Interviewer: The target is a PX domain-containing protein from Saprolegniaceae: MQATAPSVKKLTSATSLDDYSTVLAAWPQWKCCINGSRVVQTNSKKFLFFHKVDIVYHVRVATATHRWIVHHTMADFRQLHEALLAAADNNAAFTDALVHFPLPREHLFGRRDMLVIKGMCGNLEHYLVNLLRYMQRTASDRDTARMSELLRVFLSPPTCLADPVEATPMARAKII

The starting minibinder is: LSDDYDFVEIELNGTTYHFKGNEEAFEEILDVLESIKEGDKLIMRLYKNDDPDDYPIVTKIEKQ

Here is the predicted structure of the unmutated complex.
Amino acid sequence: MQATAPSVKKLTSATSLDDYSTVLAAWPQWKCCINGSRVVQTNSKKFLFFHKVDIVYHVRVATATHRWIVHHTMADFRQLHEALLAAADNNAAFTDALVHFPLPREHLFGRRDMLVIKGMCGNLEHYLVNLLRYMQRTASDRDTARMSELLRVFLSPPTCLADPVEATPMARAKII
Amino acid sequence: LSDDYDFVEIELNGTTYHFKGNEEAFEEILDVLESIKEGDKLIMRLYKNDDPDDYPIVTKIEKQ
């Protein structure tokens, strides 16, 4: 059936372990984009000086055979960035590369209109695409293995990669 | 579905809507969402999605 014309299959929590293995093996060919967002009204009661609205970005990730969406806020992007800098430690090549695709800065004041949100989607996409390309280009470099793992987790649905093979031998035998 | 704009959803009180409209309509909605206080009543202009399993469409939100 799937040998003739590939259909891009949506990755779900019900997806088989074989599909997840296929997706993980395709890491060098992962692509991502950000072309959608969700405006979420928050409870202003907690912090009167913060925006009452948060923006959730729709990060679309795909391989040749599978696709999925992960949702991230700007706070999630900042957390990723800080984790990458910590993992980079003494890796000057990575920190020099970040000069060319720095994490976009979010303005804490002023109006958020459609143009501002679309601009941030583009800026965050540029950041992620360049990070992904960097990690894929340096895949043979052991110094970037931890950073690649952090980015891979960030781009993965929470449930599909939350259980690394901490195998009971019986479960693994049944899959094969 | 037919335009080149980024796909935008609005989540309000646990419910998600697809926004359809121009930049001015979006900014008016955002102004309302930023100003909501406990007890405010909202009037929404809603349309059914052609796909009944998809989110409803919102084009306008106003305070009553």

Designer: All structures and binding effects here are computed rather than measured, and may be mistaken.

Interviewer: How does the binder edit I36->A rank against the starting design, our template?

Designer: Far below it in predicted binding. In its loop, I36 rests against target Q41 and hydrogen-bonds through its backbone to target K52. Alanine gives no reliable pose, suggesting that the larger side chain matters.

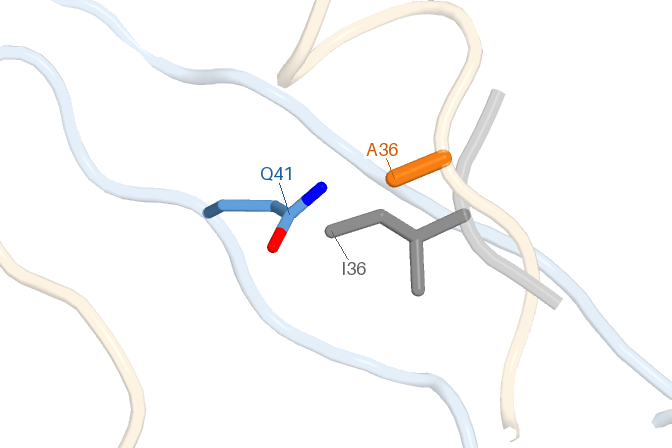
I36->A beside target Q41, with the old side chain gray, the new one orange and the target blue. These views use one predicted model apiece and draw its polar contacts as dashes; the text follows the consensus of the predictions, so the two can differ.

Interviewer: Does V8->K give the target a stronger partner?

Designer: No, a much weaker one is predicted, with no convincing placement. V8, on the first strand, grazes target S37, V39 and M114. That partly greasy patch may not tolerate a charge.

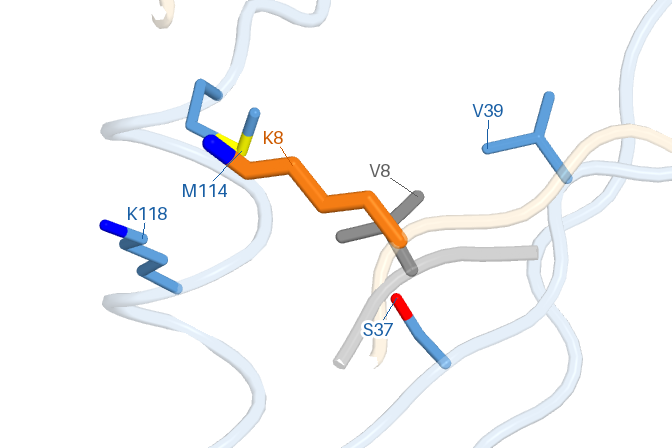
V8->K, overlaid on the template pose, near target S37, V39 and M114.

Interviewer: Does E9->L weaken or strengthen binding?

Designer: It sharply weakens predicted binding. E9 pairs its backbone with target S37 and V39, touches H58 and forms a salt bridge with R38. Leucine cannot supply that charge, which may explain why the pose becomes uncertain.

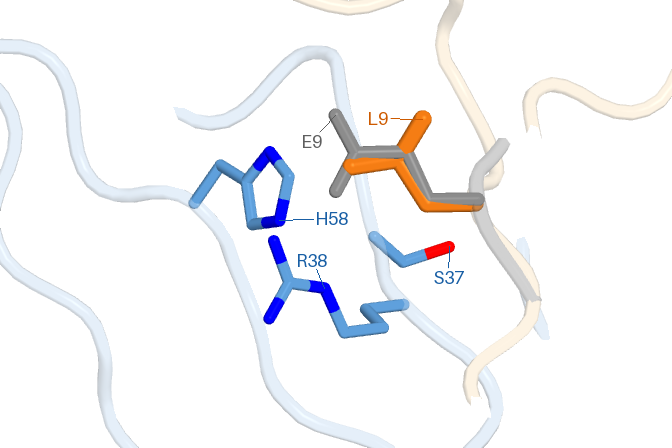
E9->L, overlaid on the template pose, near target S37, R38 and H58.

Interviewer: Tell me if E11->K compromises binding.

Designer: Yes, severely, in the prediction. E11 continues the strand pairing with target V39 and Q41 and also salt-bridges R38. Lysine probably repels that arginine, and no dependable pose emerges.

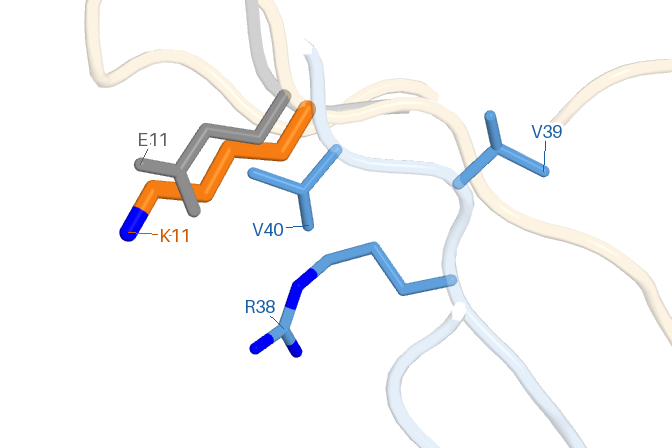
E11->K beside target R38, V39 and V40.

Interviewer: Is the F26->R variant a tighter or looser binder?

Designer: Far looser, as modelled, with its placement unresolved. From the first helix, F26 nestles against target V39, D113, M114 and I117. Arginine likely suits this largely hydrophobic surface poorly, despite the aspartate.

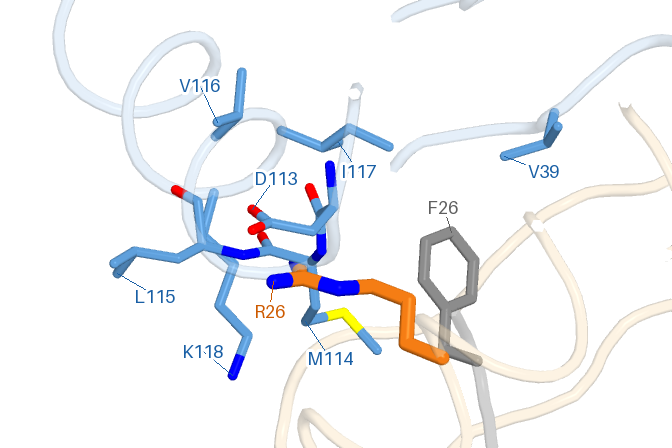
F26->R, overlaid on the template pose, near target V39, D113, M114 and I117.

Interviewer: Where does V8->I with K48->P rank?

Designer: Far below the template in predicted binding. I8 gains packing against target M114 and K118, while loop position 48 makes no lasting contact either way. Binder E27 loses its contact with target D113, and binder E23 approaches that like charge. Repulsion may contribute, but neither edit can be blamed alone.

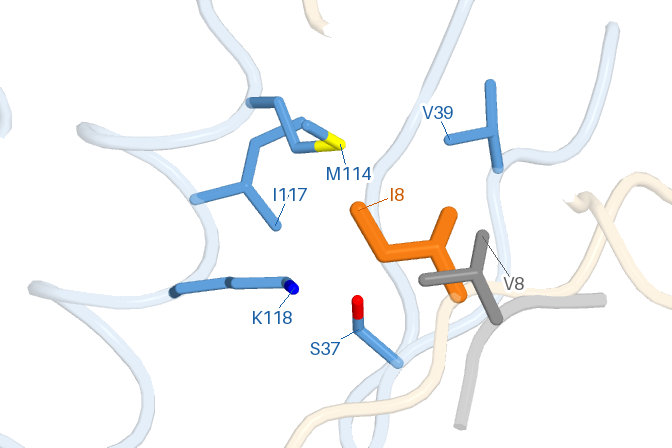
V8->I beside target V39, M114 and K118.

Interviewer: Do I10->K, E27->I and L33->E make a stronger partner?

Designer: No, a far weaker one is expected, without a credible pose. I10 brushes target V39, while the helix's E27 and L33 meet target D113 and Q41 respectively. Putting charges at two hydrophobic positions could disturb the interface or the fold.

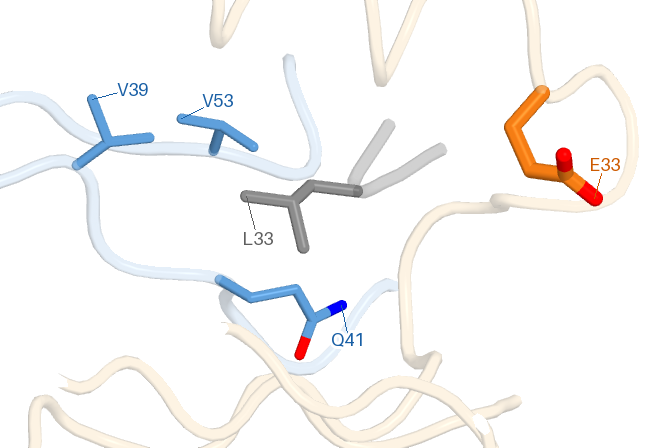
L33->E, overlaid on the template pose, near target V39, Q41 and V53.

Interviewer: Do F7->Y, T16->I and K48->P weaken or strengthen binding?

Designer: They strengthen predicted binding, and all three enter the template. Y7 keeps phenylalanine's contacts with target G36, S37 and H58, and adds a hydrogen bond to H58, plausibly through its hydroxyl. On the second strand, I16 touches target R38 as threonine does, while P48 has no stable contact. Binder E27 also gains a salt bridge to target R111. The credit belongs to the set.

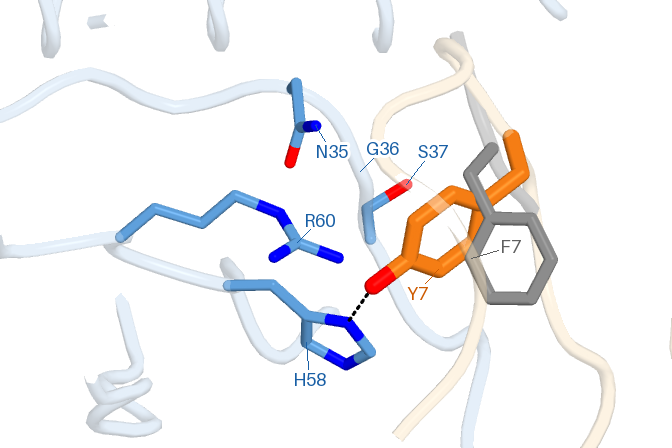
F7->Y beside target G36, S37 and H58.

Interviewer: Tell me if E27->Q, L33->H and Y55->F compromise binding.

Designer: Yes, predicted binding drops steeply, and the pose is unreliable. In the template, E27 pairs with target R111, L33 lies against target Q41 and V53, and loop residue Y55 skims target R38. Losing the charge or the leucine's fit could hurt, but this round cannot separate the edits.

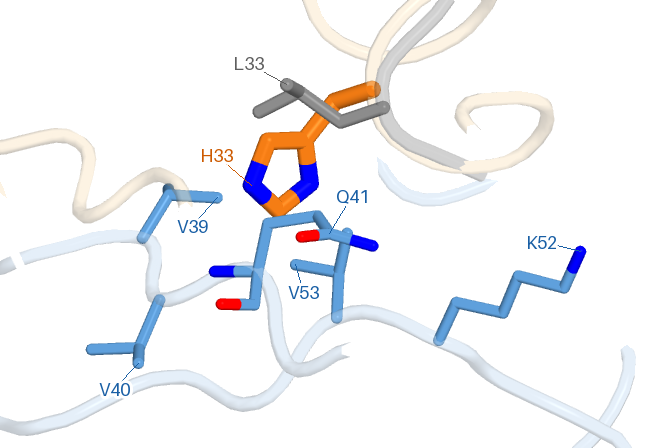
L33->H, overlaid on the template pose, near target Q41 and V53.

Interviewer: With V8->N, E23->K and E34->T, is binding tighter or looser?

Designer: Looser, by prediction. N8 gains a hydrogen bond to target S37, and K23 retains packing against target M114 and L115. T34 keeps target V53 but loses glutamate's bonds to H51, K52 and R112. The binder shifts, and its E27 loses the bridge to target R111. Those losses probably outweigh the gains.

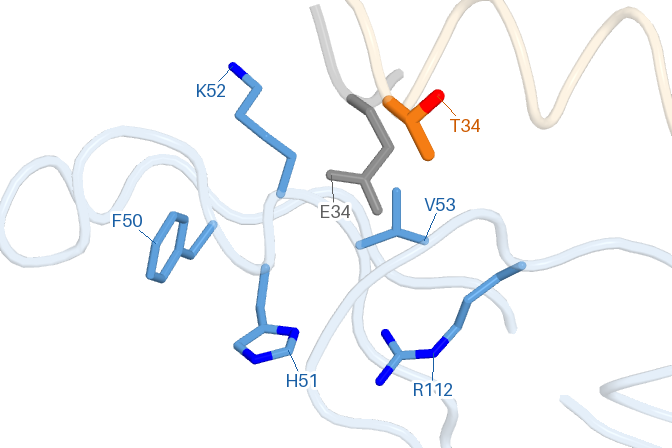
E34->T beside target H51, K52, V53 and R112.

Interviewer: How does L30->F rank?

Designer: Far below the template in computed binding. The helix's L30 fits against target V53 and R112. Phenylalanine yields no trustworthy pose, perhaps because its rigid ring is too bulky there.

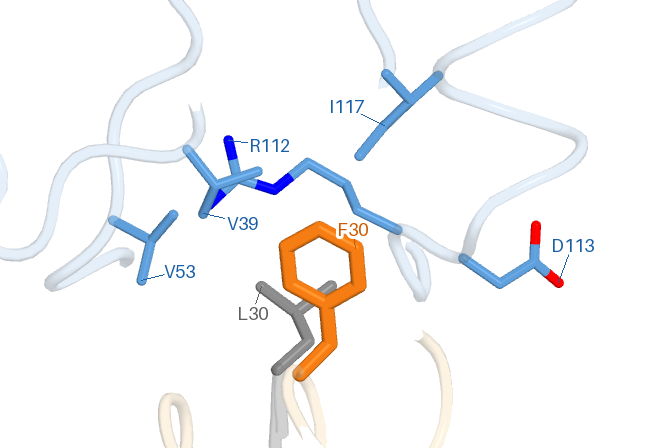
L30->F, overlaid on the template pose, near target V53 and R112.

Interviewer: Do E11->A and E23->D make a stronger partner?

Designer: No, a much weaker one is predicted, with uncertain placement. Alanine cannot keep the salt bridge to target R38, and the shorter aspartate may not reach target M114 and L115. Together with E11->K, this suggests E11's charge matters, though E23->D clouds the comparison.

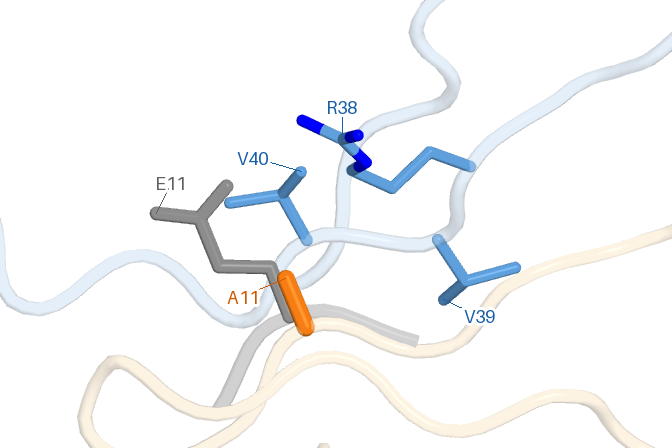
E11->A beside target R38, V39 and V40.

Interviewer: Does Y7->T weaken or strengthen binding?

Designer: It greatly weakens modelled binding. Threonine only grazes target S37, giving up the contacts with G36 and H58. The pose moves, costing binder E34 its bonds to target K52 and R112, and binder I36 its packing against target Q41. The ring seems to anchor the whole arrangement.

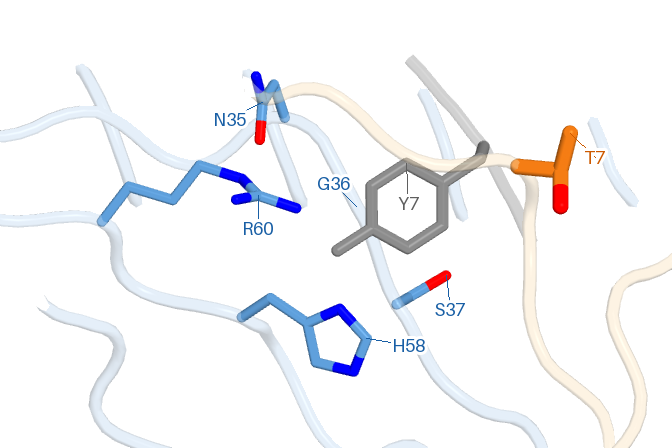
Y7->T beside target G36, S37 and H58.

Interviewer: Tell me if D4->S, D6->M and I36->S compromise binding.

Designer: Yes, heavily, and the prediction finds no clear pose. Both loop aspartates lightly touch target N35, and D6 also brushes target K118. Losing isoleucine's packing against target Q41 would echo I36->A, although the other edits may contribute.

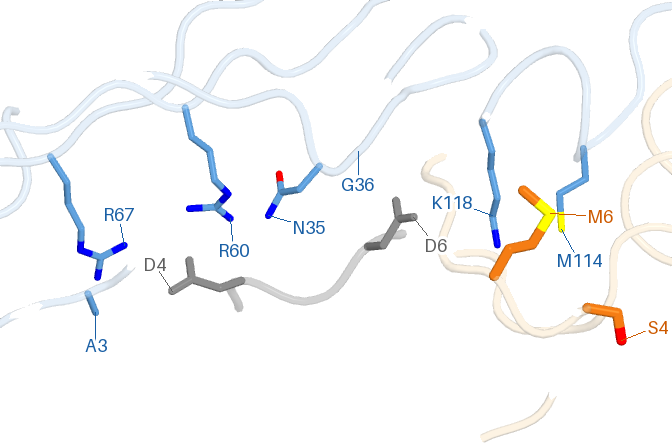
D6->M and D4->S, overlaid on the template pose, near target N35 and K118.

Interviewer: Is the variant with Y5->F and E27->N tighter or looser?

Designer: Tighter, as predicted, so it becomes the template. Loop position 5 goes from skimming target N35 to packing against it. N27 gives up the bridge to target R111 but hydrogen-bonds to M114's backbone and touches D113 without a like charge. Either edit could account for the gain.

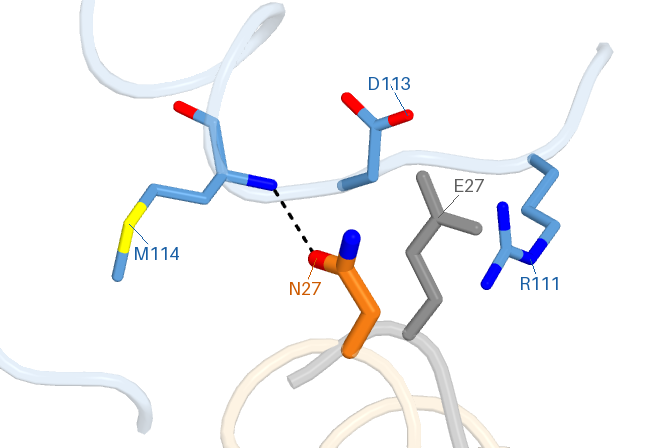
E27->N beside target R111, D113 and M114.

Interviewer: How does V8->I rank against this template?

Designer: Above it in predicted binding, and it is kept. Isoleucine's extra carbon appears to turn valine's glancing contacts into packing against target M114 and K118. The same edit fares badly in round six, and both variants carry P48, so the other accumulated edits seem to make the difference. The contacts don't establish how.

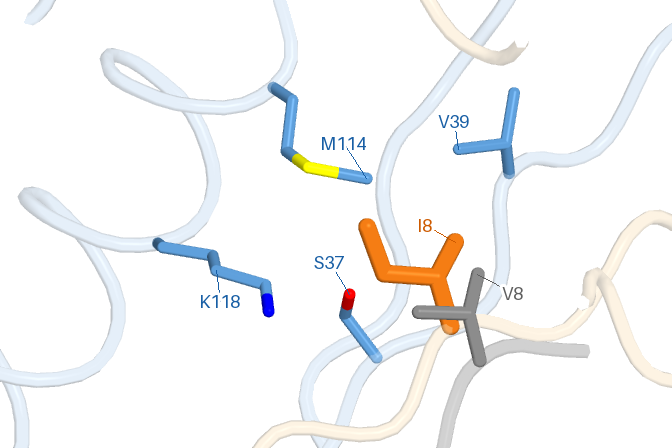
V8->I beside target S37, V39, M114 and K118.

Interviewer: Which design is best overall?

Designer: The one carrying Y5->F, F7->Y, V8->I, T16->I, E27->N and K48->P. It has a confidently modelled interface and is predicted to bind far better than the start: LSDDFDYIEIELNGTIYHFKGNEEAFNEILDVLESIKEGDKLIMRLYPNDDPDDYPIVTKIEKQ

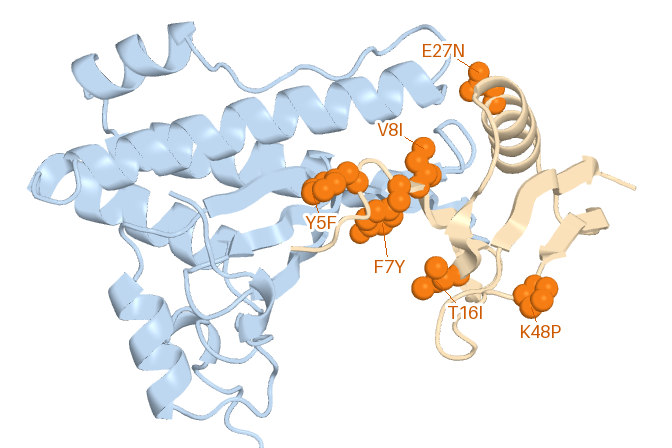
The final complex, with the target pale blue, the binder pale orange and the changed side chains as orange spheres.

Interviewer: What does this target want from a binder?

Designer: The predictions favor a strand paired along target N35 to Q41, with an aromatic ring at binder position 7 against target H58 and glutamates at 9 and 11 for target R38. Isoleucine at 8 helps, depending on the surrounding sequence.

On the binder's helix, they favor F26 against target M114 and I117, leucines at 30 and 33, and E34 reaching target K52 and R112, followed by I36 against target Q41. Neutral N27 beside target D113 is favored together with binder F5.

They argue against charges at binder positions 8 and 26, removing the acids at 9 and 11, shrinking 7 or 36, and putting a bulky ring at 30.